# Substitutions in a nanobody against adenylate kinase

Target, bacterial adenylate kinase: MRLILLGPPGAGKGTQGHRLHEAYGIPEISTGDILRVAVRNETSLGLEAKTYMDRGALVPDEVIIGIARERLAEADTEPGFILDGFPRTVAQAEALDQMLLESQRPLDHVISIEVPEEELLQRLANRREIEGREDDSDDAIRHRLEVYQRQTAPLIDYYRKTGLLRPVPGVGTVDDIAQHITSVL

Starting nanobody, numbered sequentially: QVQLVESGGGLVQAGGSLRLSCAVSGRVSDNDVMGWFRQAPGKEREFVAGIFLIIDSTYVADSAKGRFTISRDNAKNSVYLQMDSLKPEDTALYYCAALEFDFNPNYTTAENMDYWGQGTQVTVSS

The predicted pose of the binder on its target:
Amino acid sequence: MRLILLGPPGAGKGTQGHRLHEAYGIPEISTGDILRVAVRNETSLGLEAKTYMDRGALVPDEVIIGIARERLAEADTEPGFILDGFPRTVAQAEALDQMLLESQRPLDHVISIEVPEEELLQRLANRREIEGREDDSDDAIRHRLEVYQRQTAPLIDYYRKTGLLRPVPGVGTVDDIAQHITSVL
Amino acid sequence: QVQLVESGGGLVQAGGSLRLSCAVSGRVSDNDVMGWFRQAPGKEREFVAGIFLIIDSTYVADSAKGRFTISRDNAKNSVYLQMDSLKPEDTALYYCAALEFDFNPNYTTAENMDYWGQGTQVTVSS
């Protein structure tokens, strides 16, 4: 089973990805894992990516895609995988689809954990009260949601058009959300 | 959730040194990008230094290159900014910030950071 997890920061992607890893025995592949493996193995693409990072520059899409290709060629991915944090652009999504088509391993589901803005604001507001912080603006929370929408919404549209998008409610307990995810698999 | 708490600011004379600390809680992952930003009165928040935690890759802004060093201590779950040869123009409110890693980490732009600390004041007298 080949999955992508989408959702804003704070939506619980990491927790749900770990649960899917345990339930299906498939690796959870984060952007950090992809980079760490490439740099640790001193691949030419891993070292090239490090060069961009060392000077504060954006890593080009073709380098990111090549690193992802190297990771997805590893034997532990043969039963399937869970991608978290890649792809991040439509160009990366198109390249991923082409790469998986070439290896005859198309994606099965793109799970989008949907958290209403009001729920995210409430979660962060409750945390402030518990920690004893008062009356700060919610502008930082809204900025994070705007950043998420700007960076991720085109991916949602892309995968909706391919018929792979599986929106699930990101509200309730960890178990509630896990059951919502399981219901669309 | 990531929570960031800065400490180590204060008053120091020009040419002196300070070490800022950012204690990190709510996360055990080495996947984050962390950085220091600063804001002088009447100016916009500007990047000072950043670190990719997973590979210890660091980058320091030109205005601080050779004087400031960013580092981390895994045992204390903390990130540090060592500031040497301080100048009056380094006077600012210093913020620790974090960005969840992706392959497009624009961590030198304040608007892209996911988490912020409360800030710690550094004042450098002439």

Every structure and binding outcome here comes from computation rather than experiment.

## Trial 1: N31L+I55L+S57D

In the binder, Asn31 of CDR1 touched target Gly32. In CDR2, Ile55 lay against target Val39, Lys50 and Met53, and Ser57 hydrogen-bonded to Asp54. Computed against the starting design, N31L+I55L+S57D was negative for binding and was dropped. The variant could not be placed reliably. Asp57 may have repelled target Asp54, but no substitution was isolated.

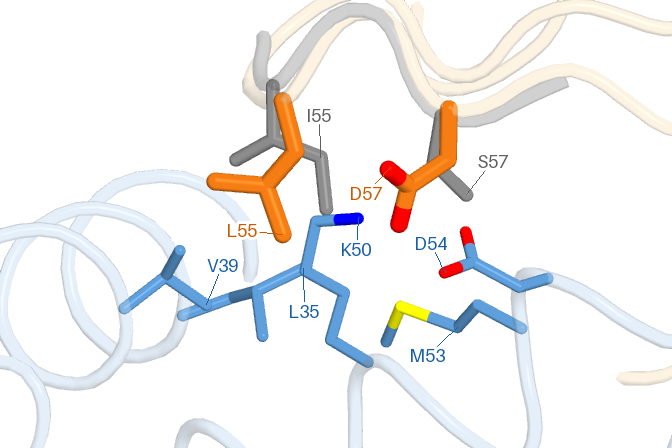
I55L+S57D overlaid on the earlier pose, with old side chains gray, new ones orange, and target Val39, Lys50, Met53 and Asp54 blue. In every panel, a dashed line is a polar contact in that particular model; only those that persist from model to model count as bonds in the text.

## Trial 2: F101Y

Binder Phe101, in CDR3, made a backbone hydrogen bond to target Thr31 and contacted Thr31, Gly32, Leu35 and Met53. The prediction for F101Y was flat binding, so the start remained the running best. Tyrosine kept only the packing against Thr31, suggesting that the other contacts were dispensable.

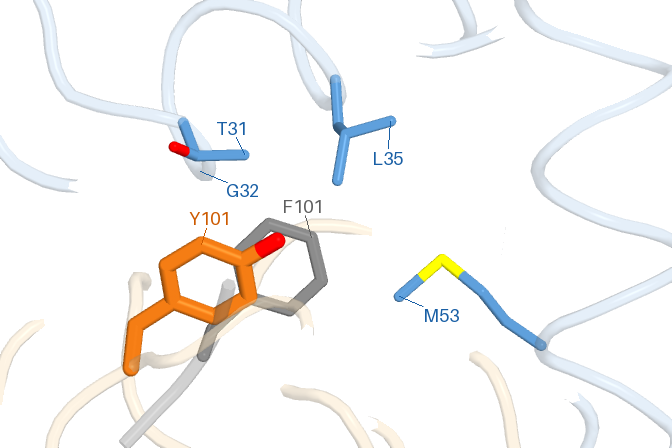
F101Y with target Thr31, Gly32, Leu35 and Met53.

## Trial 3: S57T

Binder Ser57 hydrogen-bonded to target Asp54. Given S57T, binding was expected to be unaltered, and serine stayed. Threonine, which also carries a hydroxyl, bonded to both Asp54 and Lys50 and rested against Met53 and Asp54. Binder Phe103 lost target Phe86, possibly offsetting the gains.

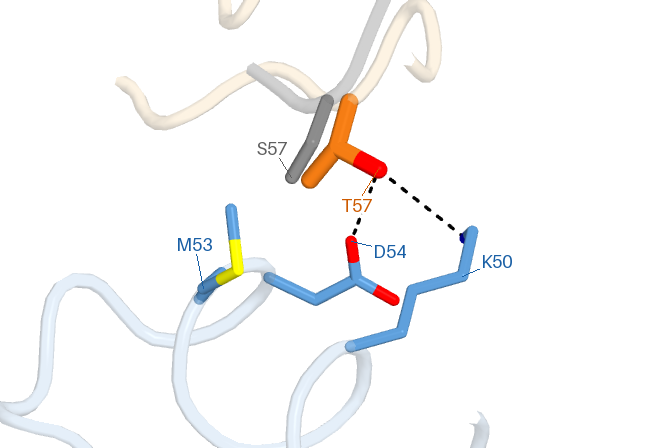
S57T with target Lys50, Met53 and Asp54.

## Trial 4: E100D+F103W

In CDR3, Glu100 grazed target Pro9, while Phe103 sat among target Thr31, Ile34, Ile64 and Phe86. Judged against the running best, E100D+F103W conferred no predicted change in binding and was not kept. The pose shifted, and Asp100 had no lasting contact. Trp103 traded Phe86 for a hydrogen bond to the target's Gly85 backbone, so this largely hydrophobic patch seemed to accept a bigger ring.

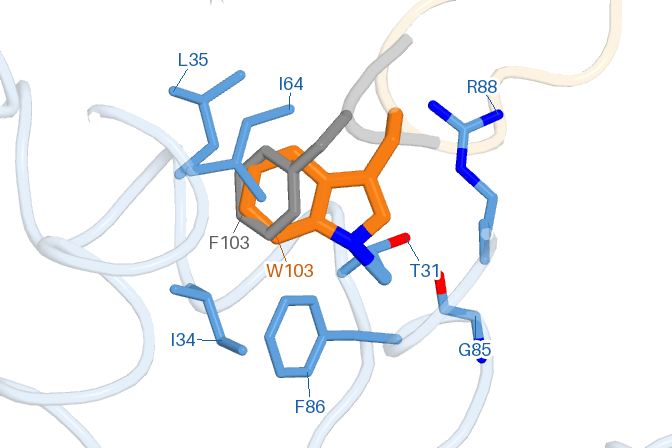
F103W with target Thr31, Ile34, Ile64, Gly85 and Phe86.

## Trial 5: F101W

F101W enlarged the binder ring that touched target Thr31, Gly32, Leu35 and Met53. This variant was predicted to bind as strongly as the running best and was set aside. Tryptophan only brushed Thr31 and Arg88. Binder Asp102 also lost its salt bridge to target Arg88, and Phe103 its contact with Phe86. The contacts did not explain the level result.

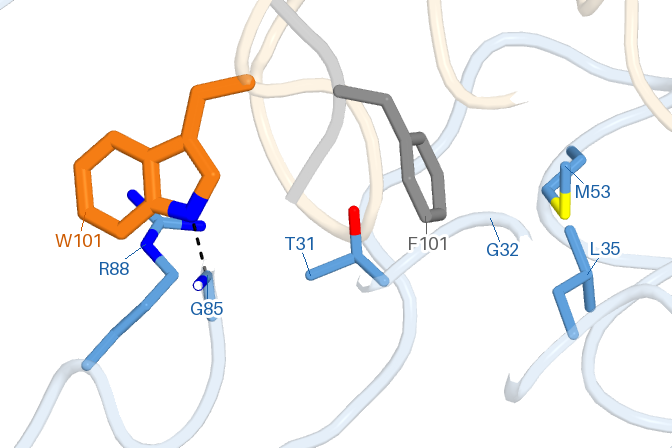
F101W with target Thr31, Leu35, Met53 and Arg88.

## Trial 6: F101H

F101H put a smaller, polar ring where the binder met target Thr31, Gly32, Leu35 and Met53. Afterward, the modelled binder likely bound as before, and Phe101 stayed. In a shifted pose, histidine touched and hydrogen-bonded to target Asp84, while binder Phe52 gained Leu35 and Glu111 settled against His143. These contacts may have replaced the lost ones.

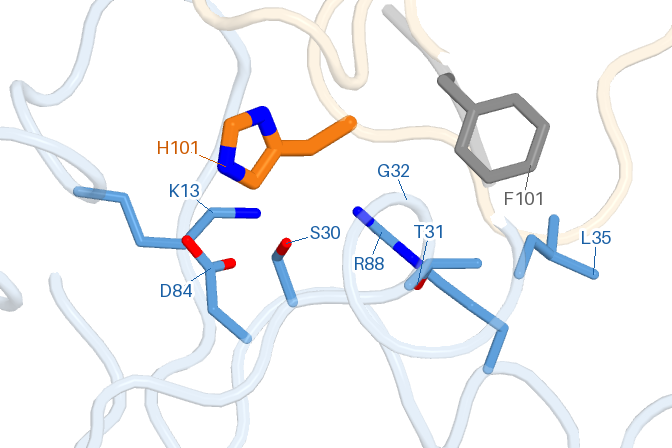
F101H with target Thr31, Gly32, Leu35 and Asp84.

## Trial 7: S57H

S57H replaced the binder's small hydrogen-bonding partner for target Asp54. The computed outcome was negative for binding relative to the running best, and histidine was rejected. No dependable pose emerged. Since threonine was tolerated, this site may suit a small hydroxyl side chain better than a ring.

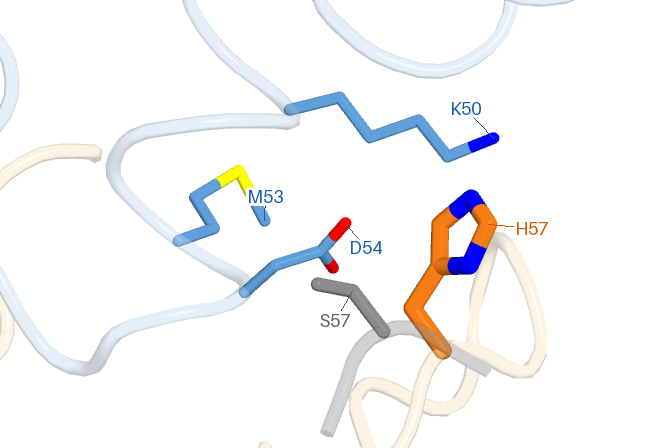
S57H with target Lys50, Met53 and Asp54.

## Trial 8: E111G

Binder Glu111, in CDR3, lightly touched target His143. For E111G, predicted binding was flat, leaving the running best unchanged. The pose moved, with Gly111 grazing target Arg144 and binder Phe103 reaching Ile67. The glutamate side chain probably contributed little.

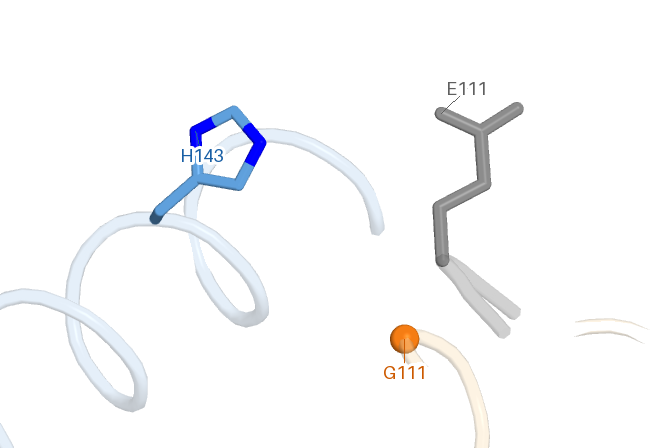
E111G with target His143.

## Trial 9: F103M

Binder Phe103 nestled against target Thr31, Ile34, Ile64 and Phe86. Given F103M, the expectation was unaltered binding, so phenylalanine remained. The flexible methionine merely skimmed target Arg88. Binder Glu111 gained packing and a hydrogen bond with target His143, which may have compensated.

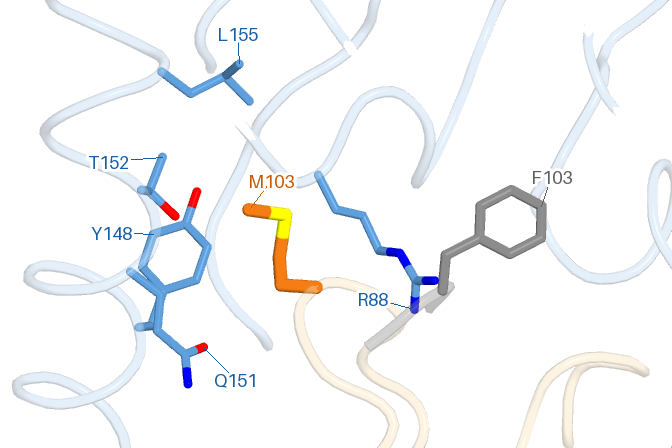
F103M, with the old binder overlaid on the new pose, beside target Arg88, Tyr148, Gln151, Thr152 and Leu155.

## Trial 10: I54V+Y107F

Ile54 of CDR2 leaned on target Arg36. Tyr107 of CDR3 touched target Gly56 and hydrogen-bonded to the Met53 backbone. I54V+Y107F conferred improved predicted binding and became the running best.

Val54 contacted both Gly32 and Arg36, whereas Phe107, lacking the hydroxyl, lost the bond and only grazed Gly56. Binder Ile55 gained target Leu35, and Phe103 exchanged Phe86 for Ile67. Trimming the side chains may have let the loops settle against the target's helices, though neither substitution could be credited alone.

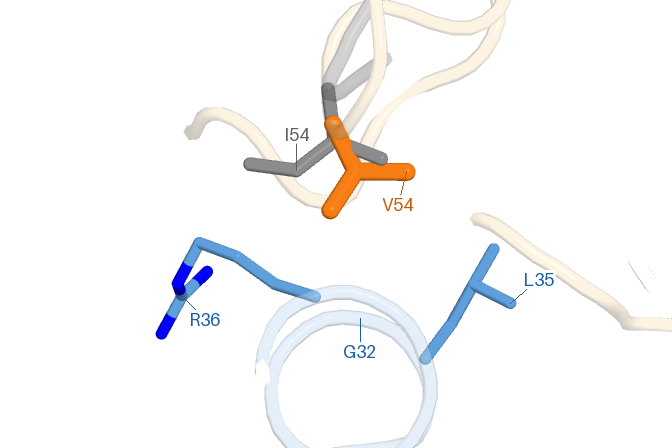
I54V with target Gly32, Leu35 and Arg36.

## Trial 11: F52S

Phe52 of CDR2 rested on target Met53. With F52S, the binder was predicted to bind more weakly than the running best, which kept Phe52. Serine scarcely reached Met53, although binder Val54 gained target Leu35. Losing aromatic packing against methionine was the likely cost in this background.

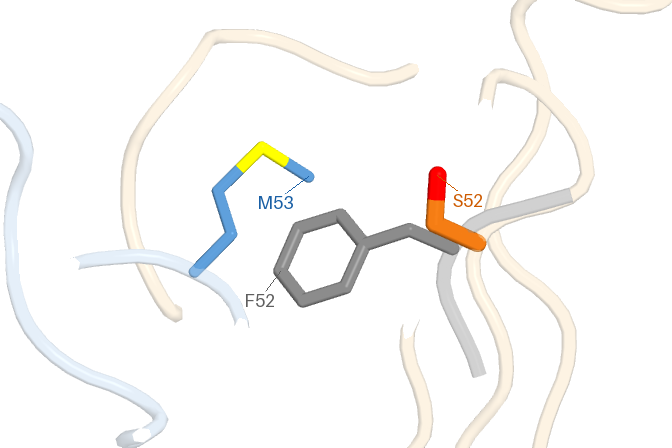
F52S with target Met53.

## Trial 12: P105I

Pro105 of CDR3 lay against target Ala57 and Leu58. After P105I, the modelled binder likely bound tighter, and the substitution was carried forward. Isoleucine only brushed Leu58, and binder Asn104 lost that contact, while Asn31 gained a hydrogen bond to the target's Gly32 backbone. Local packing did not explain the gain; removing proline's backbone constraint may have let the binder reseat.

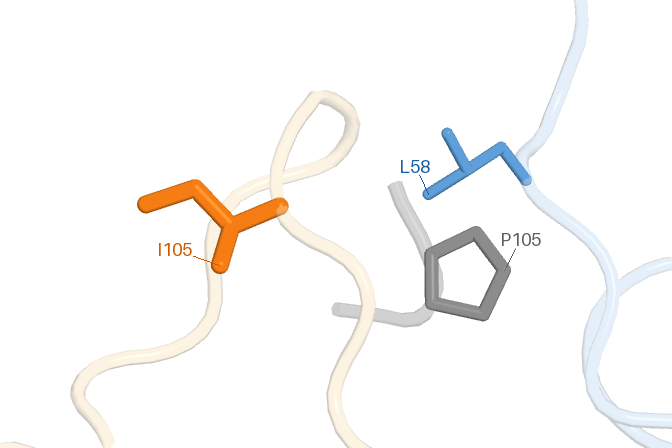
P105I, with the old binder overlaid on the new pose, beside target Leu58.

## Trial 13: Y59G+F101Y

Tyr59 of CDR2 covered target Asp54, Arg55 and Gly56, and binder Phe101 touched Thr31, Leu35 and Met53. Computed against the running best, Y59G+F101Y was negative for binding and was discarded.

Gly59 hardly met Asp54, and Tyr101 kept only Thr31. Binder Ile55 lost target Leu35 and Phe103 lost Val59, though Gln1 gained Arg127. Because F101Y alone had been neutral in the starting design, removing the Tyr59 ring was the likelier cause.

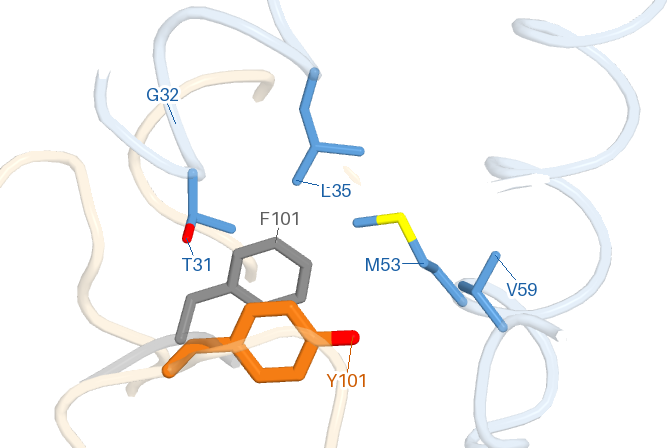
F101Y with target Thr31, Leu35, Met53 and Val59.

## Trial 14: F52S+L99I+N106P

Binder Phe52 contacted target Met53. In CDR3, Leu99 had no stable target contact and Asn106 skimmed target Leu58. The call for F52S+L99I+N106P was that predicted binding went up, making this the running best.

Pro106 packed against Leu58, Ser52 grazed Met53, and Ile99 remained without a steady partner. Binder Asp30 and Asn31 gained hydrogen bonds to target Arg36, with Asn31 releasing Gly32, and framework Arg45 approached the like-charged target Arg133. Proline may have stiffened the loop while adding nonpolar contact. F52S alone had hurt, so its effect was probably outweighed or altered by the new background.

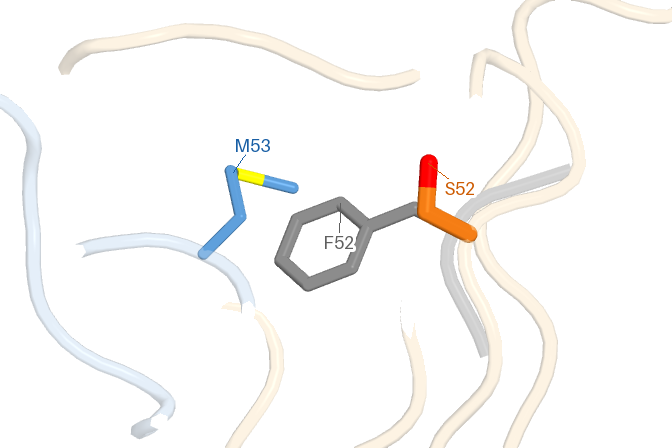
F52S with target Met53.

## Trial 15: F103W+F107V+T108V

Binder Phe103 contacted target Thr31, Ile34, Leu35, Val59, Ile64 and Ile67. Further along CDR3, Phe107 lay on target Gly56, which Thr108 brushed. Against the running best, F103W+F107V+T108V conferred greatly diminished predicted binding and was rejected.

Trp103 kept the same partners, but neither valine held a target contact. Binder Ser57 gained a hydrogen bond to the target's Met53 backbone. Since F103W had been tolerated in trial 4, uncovering Gly56 or distorting the loop with valines was a plausible cause, though nothing was isolated.

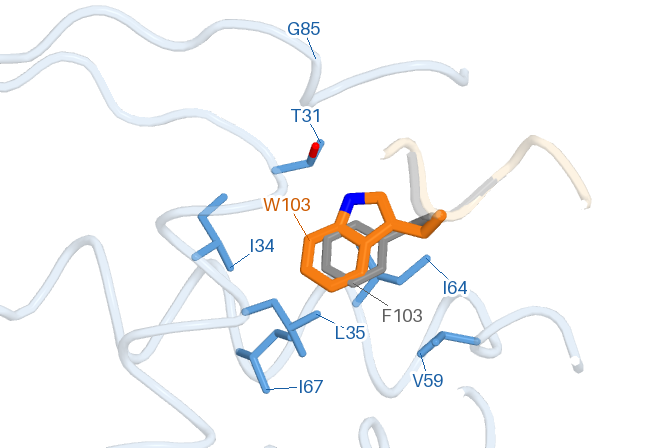
F103W with target Thr31, Ile34, Leu35, Val59, Ile64 and Ile67.

## The final design: F52S+I54V+L99I+P105I+N106P+Y107F

The overall best came from trial 14. Its predicted binding was far better than the start's, with moderate confidence in the modelled interface.

Final sequence: QVQLVESGGGLVQAGGSLRLSCAVSGRVSDNDVMGWFRQAPGKEREFVAGISLVIDSTYVADSAKGRFTISRDNAKNSVYLQMDSLKPEDTALYYCAAIEFDFNIPFTTAENMDYWGQGTQVTVSS

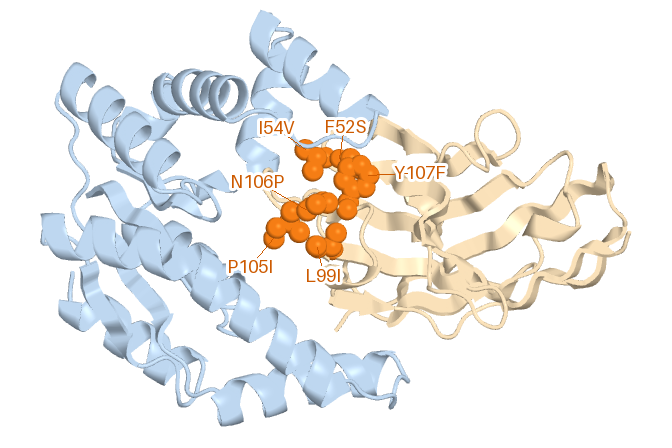
The final complex, with the target pale blue, the binder pale orange and substituted side chains as orange spheres.

## What the predictions favored

The predictions favored hydrophobic side chains against the target's helices: binder Val54 on Gly32, Leu35 and Arg36, Ile55 on Leu35, Val39, Lys50 and Met53, Phe101 on Thr31, Leu35 and Met53, and Phe103 in the patch around Ile34 and Ile64. Positions 101 and 103 tolerated alternatives in the starting design without benefiting. Along the target loop at Gly56 and Leu58, the favored binder had aromatic rings at 59 and 107 and proline at 106, with isoleucine preferred over proline at 105.

Polar contacts completed the modelled interface. Binder Asp30 and Asn31 bonded to target Arg36, and the small hydroxyl side chain at 57 to Asp54. Binder Asp102 formed a salt bridge with target Arg88, as did Asp114 with Arg127 and Arg144.

The predictions disfavored histidine at binder position 57 and F52S on its own. With less certainty, because these came in combinations, they also argued against aspartate at 57, glycine at 59, and valines at 107 and 108.